The target is a globin domain-containing protein from Galdieria. Its site is a helical face that mixes nonpolar and acidic side chains, together with a loop near the N-terminus. The binder is a nanobody, and both chains are numbered sequentially rather than by an antibody scheme.

Target sequence: MVRQVLNSEEIQLVQQSWSKVEDRQHLIGEAFYHLLFETYPSLKPLFRSDMEKQKKLLVNMVDKGVKLLSDTDKLEIALYNLGKRHRKYGVKEEHFPYVGETLLKVLKQFLGDELDEKSLNAWEAIYQYWVVFMLDGMK

Starting nanobody: QVQLVESGGGLVQAGGSLRLSCAASGFTLSINIAYWYRQAPGKEREWVAAIGFLRNRKEYADSVKGRFTISRDNAKNTVYLQMNSLKPEDTAVYYCYVRYSRLYWGQGTQVTVSA

The two are predicted to dock like this:
Amino acid sequence: MVRQVLNSEEIQLVQQSWSKVEDRQHLIGEAFYHLLFETYPSLKPLFRSDMEKQKKLLVNMVDKGVKLLSDTDKLEIALYNLGKRHRKYGVKEEHFPYVGETLLKVLKQFLGDELDEKSLNAWEAIYQYWVVFMLDGMK
Amino acid sequence: QVQLVESGGGLVQAGGSLRLSCAASGFTLSINIAYWYRQAPGKEREWVAAIGFLRNRKEYADSVKGRFTISRDNAKNTVYLQMNSLKPEDTAVYYCYVRYSRLYWGQGTQVTVSA
């Protein structure tokens, strides 16, 4: 088994673009669930009336995941534990592409041309990395 | 029990077409970025194409742009490489590849393009 190493340029692109929305993270949470339910209305009944809590939890997980890219040992532990919690709540593997797609679209809405194709590709690679370690925890 | 299996290679004349398939078993391709690489005799393995899973992202090496198309069918858990306008220099073993901690290479499928 070959250990994968995160690409340093990908890390920089994700951290740089995330830092540009630092003061607007609460708006990202609102936009995320609006777009998710607009795109996938069948998912709306799965979320309870605690949507303000869900918006904050999403943004905090993304923020932590981005900031921990500088310390992959801590990141992998955090992702594994996050995966264990998702298993307890019955989250399915098939949900991760919907979440990732929506996140990238929201980031593009907020950043426009400042989020170029190279940065979007970096976000996708980093998101896949997050999912891989979360799935290990969900086992 | 986790594997990638390439198929669809063969012998073809220059200018012809082939469609390669990469079928995954034991894991889900729809949550992974998938890649095609190739290795010609006596050369290092080189990247050919990539397909994302979150948006309509398809990327190609300069040597194949306009001739090759990567695609995926999530229902069949399969990634494809449509190769058109084949040249003798496209002769290689073609591998599919998935990145990160579940790193997988397939066994490869031989593509031979005759002049």

All structures and effects here come from comparing predicted complexes, and none is measured. Each step alters the template, meaning the best design so far.

Step 1 is L54I in CDR2. The binder's Leu54 lies against the target's Pro97, Gly100, Leu104 and Tyr127, and meets Glu124 through both packing and a backbone hydrogen bond. The model reports impaired binding. Ile54 keeps the same partners, although the binder's Arg102 loses its salt bridge to the target's Asp136. The local contacts do not explain the drop; branching nearer the backbone may fit less well.

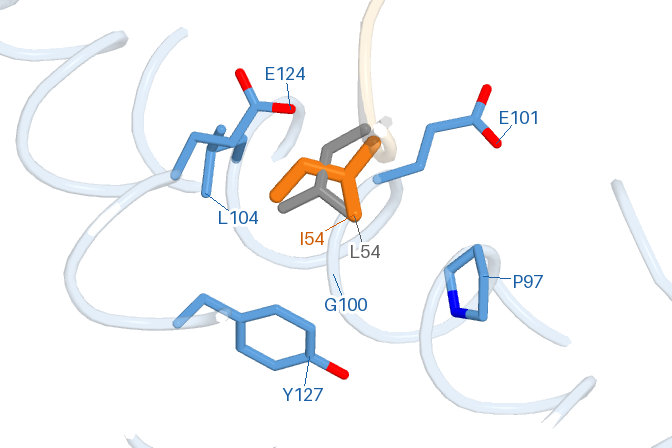
L54I, with the old side chain gray, the new one orange, and target residues including Pro97, Leu104 and Tyr127 blue. Each close-up shows one of several predicted models, with close polar atoms joined by dashes; only those that persist from model to model count as bonds in the text.

Step 2 is F53L. The binder's Phe53 rests on the target's Pro97, Glu124, Tyr127 and Gln128, and its backbone hydrogen-bonds to Glu124. The variant is predicted to underperform the template by a wide margin. No reliable complex emerges, suggesting that leucine, though hydrophobic, cannot replace the broad aromatic ring.

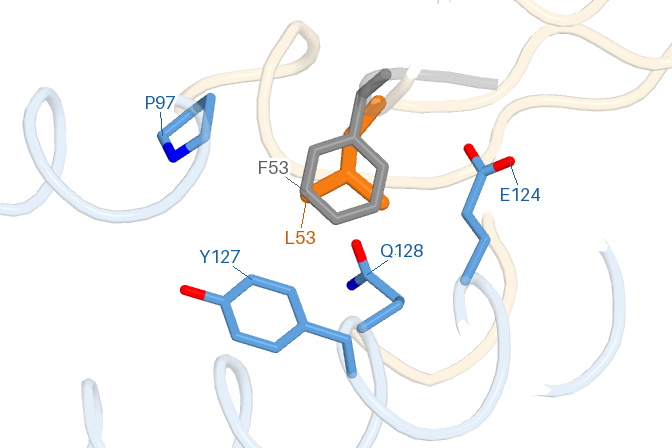
F53L beside the target's Pro97, Glu124, Tyr127 and Gln128.

Step 3 pairs I31Y with G52N. The binder's Ile31, in CDR1, contacts the target's Glu93, Pro97 and Leu135, while Gly52 grazes Glu124. Modelled with the target, this variant appears a far weaker binder. Its placement is uncertain. Either larger side chain could crowd the interface.

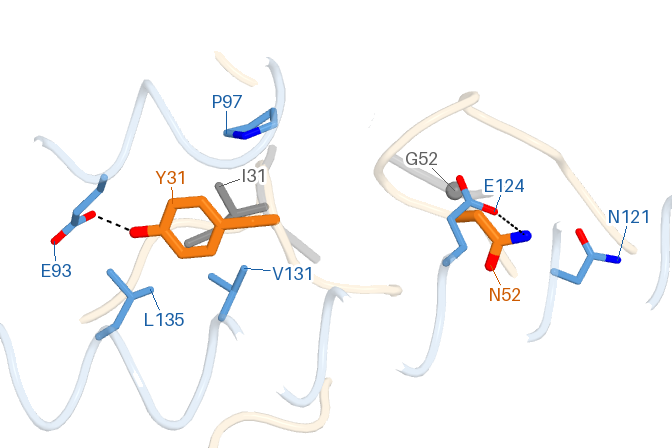
I31Y and G52N with the target's Glu93, Pro97, Glu124 and Leu135.

Step 4 combines L54S and R55N. Next to Leu54 and its nonpolar patch, the binder's Arg55 lies along the target's Leu104 and Leu120, forms a salt bridge with Glu117 and hydrogen-bonds to Asn121. The calculations indicate that the pair strongly disfavors complex formation. They give no dependable arrangement, plausibly because short polar residues supply neither the nonpolar cover nor the charge.

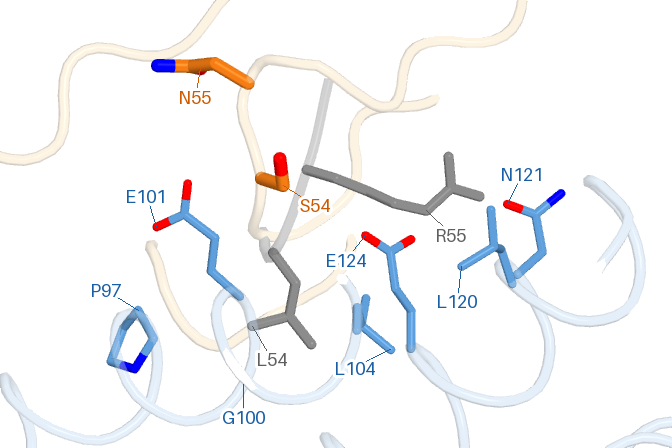
L54S and R55N near the target's Pro97, Leu104, Leu120 and Asn121.

Step 5 is L54N alone, replacing the leucine that covers the target's Pro97, Gly100 and Leu104. With it in place, predicted binding falls sharply. The model cannot settle on a complex. Asparagine is close to leucine in size, so the likely cost is burying a polar amide against nonpolar surface.

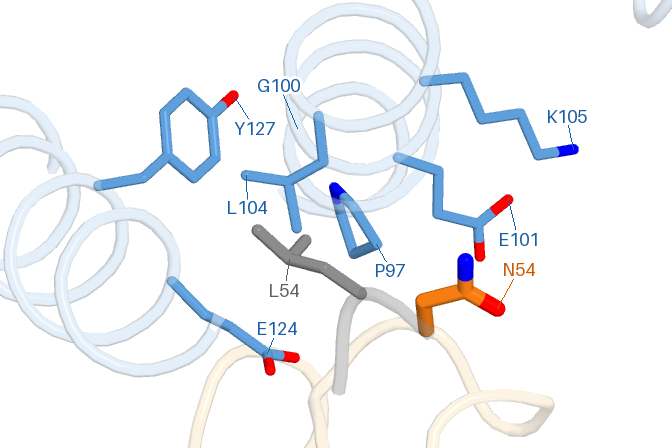
L54N with the target's Pro97, Gly100, Leu104 and Tyr127.

Step 6 brings L54G, R99F and R102I. Besides Leu54 on its patch, these replace the binder's CDR3 residues Arg99 and Arg102, which form salt bridges with the target's Glu10 and Asp136, respectively. This variant is expected to bind much more loosely. No trustworthy docking results, and the lost packing cannot be separated from the lost charges.

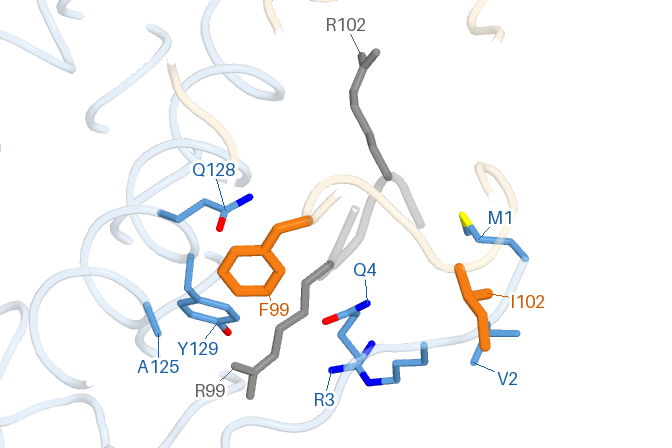
R99F and R102I, laid onto the earlier design's pose, near the target's Arg3, Gln4, Gln128 and Tyr129.

Step 7 is R57P. The binder's Arg57 packs against and hydrogen-bonds to the target's Asn121, and pairs with Glu124. The model reports severely impaired binding. It offers no convincing complex. Proline cannot make those side-chain bonds and may also distort CDR2.

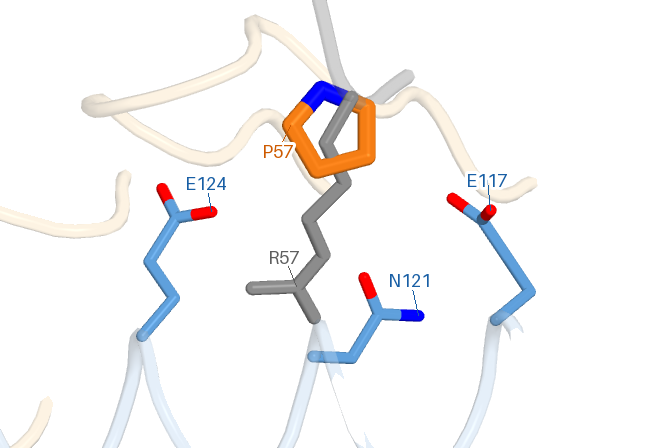
R57P beside the target's Glu117, Asn121 and Glu124.

Step 8 is R57K, at the same arginine that links the target's Asn121 and Glu124. The variant is predicted to underperform the template. Lys57 pairs with the target's Glu117 instead, giving up both original partners, and the binder's Arg102 loses Asp136. Positive charge alone seems insufficient: arginine's flat guanidinium group can engage both residues at once.

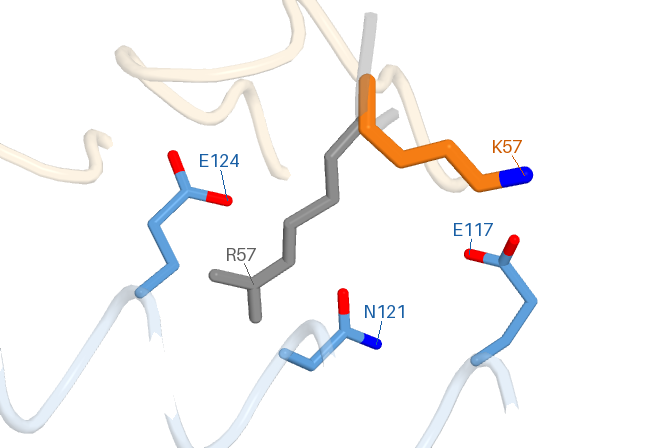
R57K with the target's Glu117, Asn121 and Glu124.

Step 9 combines I31A, R55M and Y100S. The binder's Ile31 sits by the target's Pro97, and Arg55 reaches Glu117 and Asn121. Tyr100 contacts the target's Gln4, Leu6, Gln128 and Tyr129, with a backbone hydrogen bond to Gln4. In the model, this is a far weaker binder. Ala31 and Ser100 only brush the target, while Met55 lies on its Leu104 and Lys105 without the former polar bonds. These losses probably add up.

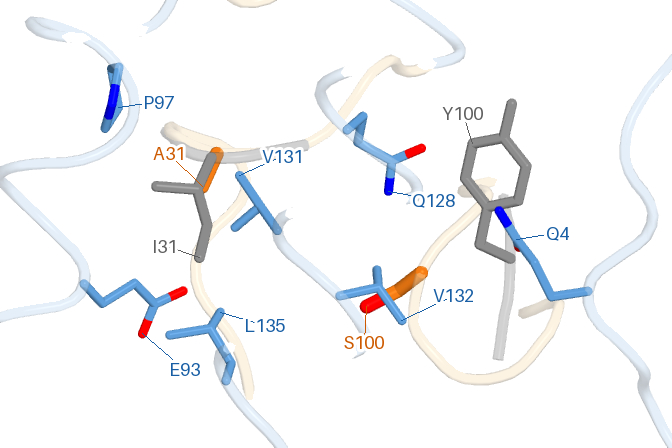
Y100S and I31A among the target's Gln4, Glu93, Pro97, Gln128 and Val132.

Step 10 introduces I31V, Y100N and S101R. The binder's Ile31 and Tyr100 have the contacts just described, and Ser101 hardly reaches the target's Gln4. The calculations indicate that the set favors complex formation, and it becomes the template. Val31 retains the target's Pro97, and Asn100 moves onto Val132. Arg101 lies across Val132 and Phe133 and takes over the Asp136 salt bridge from the binder's Arg102, despite the target's nearby Lys139. The binder's Arg99 gains hydrogen bonds with the target's Val5 and Gln128. A better-seated CDR3 is a plausible cause, but no substitution is isolated.

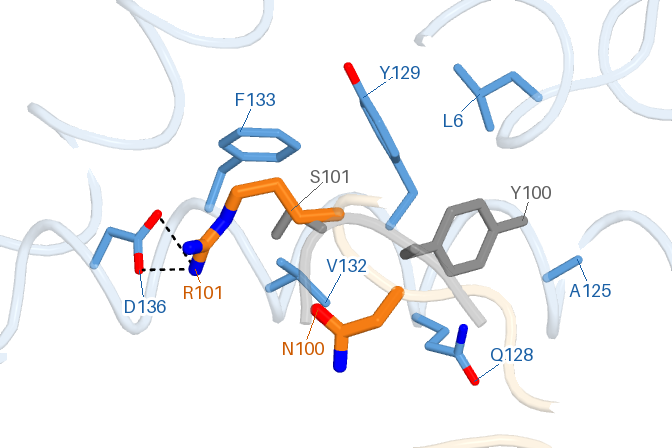
Y100N and S101R with the target's Gln128, Val132, Phe133 and Asp136.

Step 11 pairs I33Y with R99Y. The binder's Ile33 touches the target's Glu124 and Ala125 and bonds to Gln128 through its backbone; Arg99 engages Val5, Glu10 and Gln128. With both tyrosines in place, predicted binding falls steeply. The complex is poorly defined, perhaps through crowding at binder position 33, loss of the Glu10 salt bridge, or both.

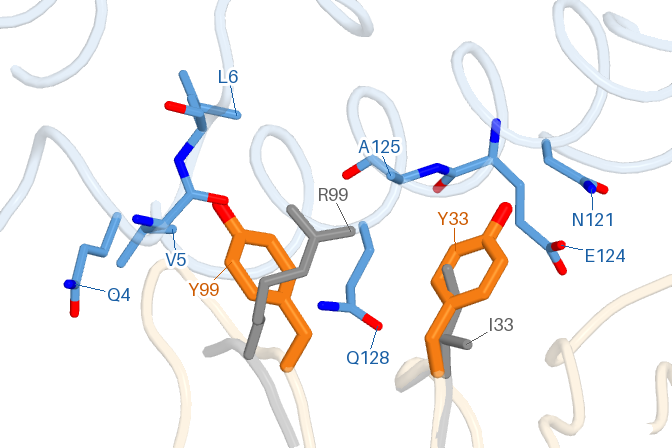
R99Y and I33Y, laid onto the earlier design's pose, near the target's Val5, Glu124, Ala125 and Gln128.

Step 12 is I33V with R101S. The binder's Ile33 covers the target's Glu124 and Ala125, and Arg101 spans Val132, Phe133 and Asp136. The variant is expected to bind more loosely. Val33 no longer reaches Ala125, and Ser101 keeps only Phe133. This fits a useful role for Arg101, although the shorter residue at 33 may contribute.

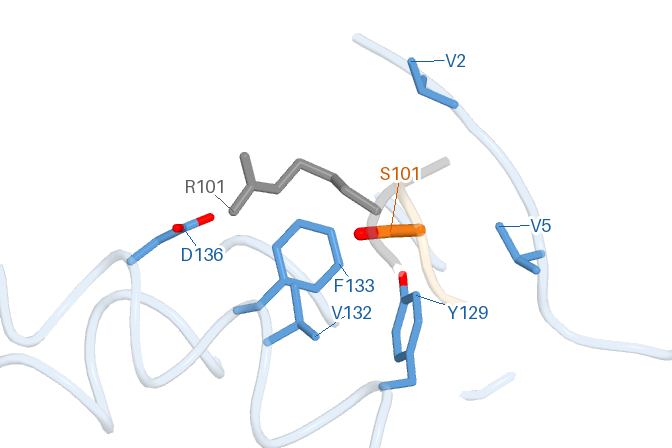
R101S beside the target's Val132, Phe133 and Asp136.

Step 13 is R55V with R101V, replacing binder arginines paired with the target's Glu117 and Asp136, respectively. The model reports greatly impaired binding. Val55 contacts only the target's Glu101. Val101 keeps Val132 and Phe133 and adds backbone bonding to Gln4, which apparently cannot offset the lost salt bridges and the packing Arg55 supplied.

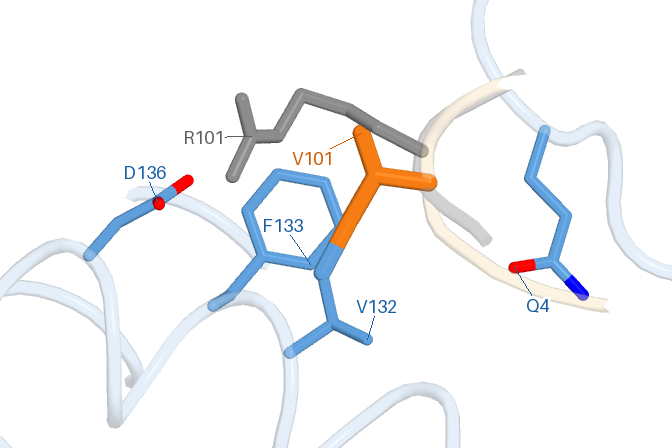
R101V with the target's Gln4, Val132, Phe133 and Asp136.

Step 14 combines F53T, R99T and R102I. The binder's Phe53 sits against the target's Tyr127 and its neighbors, Arg99 holds Val5, Glu10 and Gln128, and Arg102 now just skims Val5. The variant is predicted to fall far short of the template. No credible placement is found. Given step 2, removing the phenylalanine could be enough.

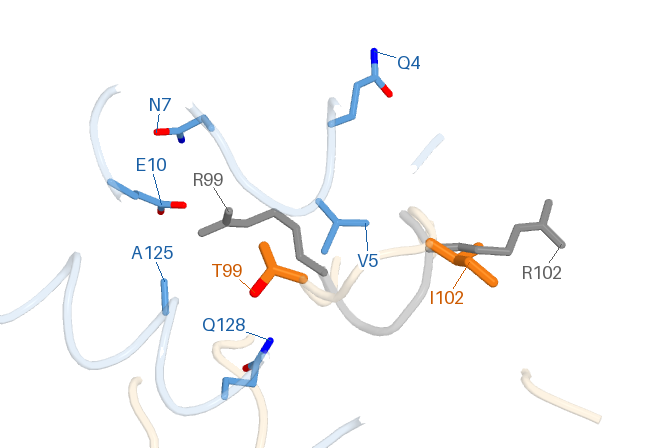
R99T and R102I, laid onto the earlier design's pose, near the target's Val5, Glu10 and Gln128.

Step 15 is L103N in CDR3. The binder's Leu103 leans on the target's Gln4 and Val5. The modelled variant appears a stronger binder and becomes the template. Asn103 has little contact with either residue, and the binder's Arg101 loses its packing on the target's Val132. The contacts do not account for the gain; a polar residue may simply suit this edge of the interface.

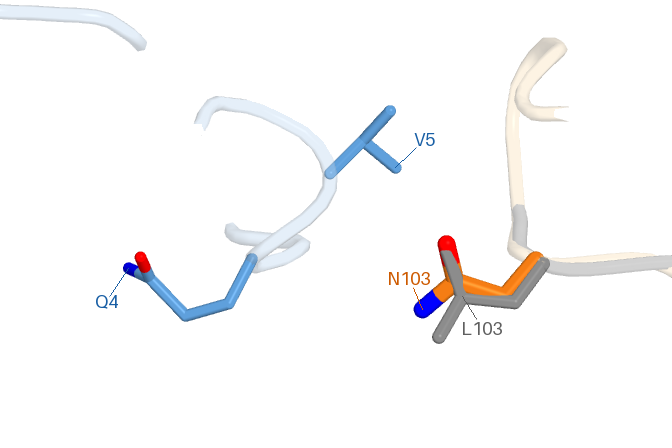
L103N beside the target's Gln4 and Val5.

Step 16 pairs N32Y with F53N. The binder's Asn32 touches the target's Gln128, and Phe53 packs against Glu124, Tyr127 and Gln128. The calculations indicate that the pair strongly disfavors binding. Tyr32 still meets Gln128, but Asn53 retains only the backbone bond to Glu124, and the binder's Ile33 slips off the target's Glu124 and Ala125. Loss of the ring at 53 is again the likelier cause.

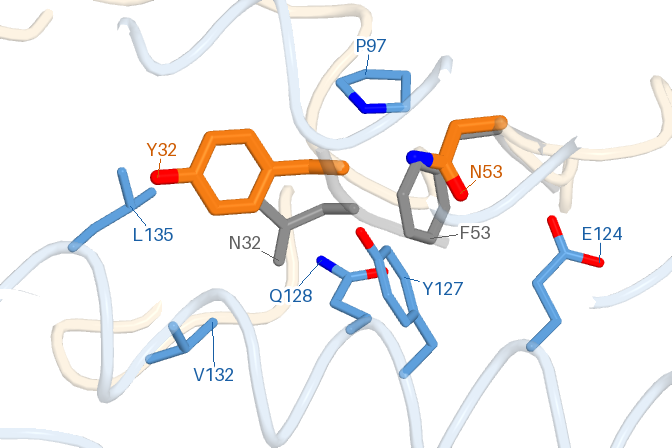
F53N and N32Y with the target's Pro97, Glu124, Tyr127 and Gln128.

Step 17 is T28S with N32S, both in CDR1. The binder's Thr28 now only grazes the target's Glu93, and Asn32 rests on Gln128. With the serines in place, predicted binding rises, and both are kept. Ser28 hydrogen-bonds to Glu93, Ser32 largely withdraws from Gln128, and the binder's Arg101 regains the target's Val132. Smaller side chains may let CDR1 settle better, though their shares are unresolved.

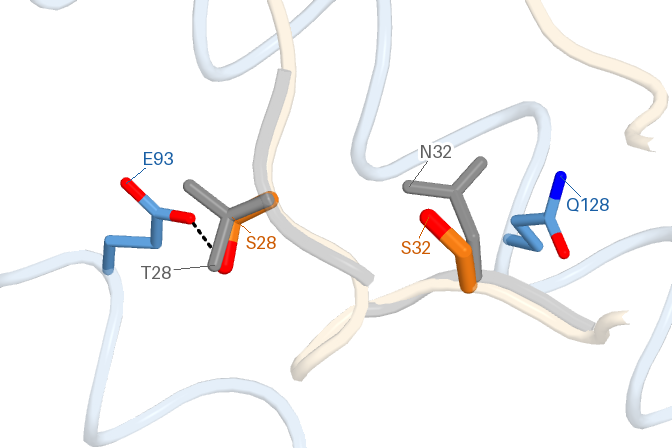
T28S and N32S with the target's Glu93 and Gln128.

The best design overall carries T28S, I31V, N32S, Y100N, S101R and L103N. It is predicted to bind far better than the starting nanobody, with a confidently modelled interface.

Final nanobody: QVQLVESGGGLVQAGGSLRLSCAASGFSLSVSIAYWYRQAPGKEREWVAAIGFLRNRKEYADSVKGRFTISRDNAKNTVYLQMNSLKPEDTAVYYCYVRNRRNYWGQGTQVTVSA

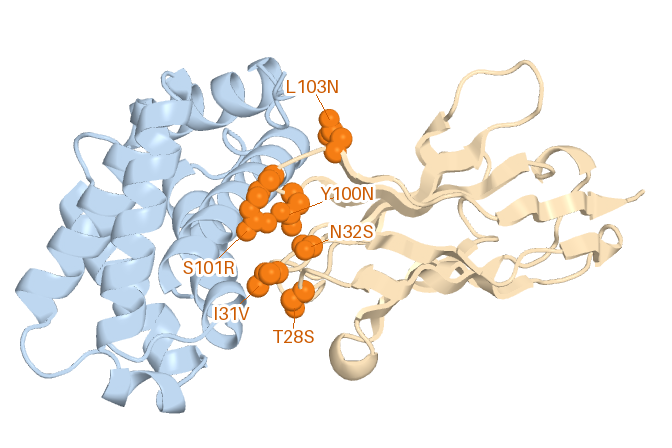
The whole final complex, with the target pale blue, the binder pale orange and side chains that differ from the start as orange spheres.

The predictions favor a binder anchored by CDR2. It needs an aromatic ring at 53 against the target's Pro97 and Tyr127, leucine at 54 over Gly100 and Leu104, and arginine at 57 joining Asn121 and Glu124. Single substitutions support each of these, and even conservative replacements fare worse.

On weaker evidence from combined substitutions, the predictions also favor binder arginines at 55, 99 and 101, facing the target's Glu117, Glu10 and Asp136. Moderate nonpolar residues suit binder positions 31 and 33, serines suit 28 and 32, and asparagine suits 100 and, tested alone, 103. They argue against polar residues at 53 or 54, against uncharged replacements for the arginines at 55, 57, 99 and 101, and, more tentatively, against added bulk at 31, 33 or 52.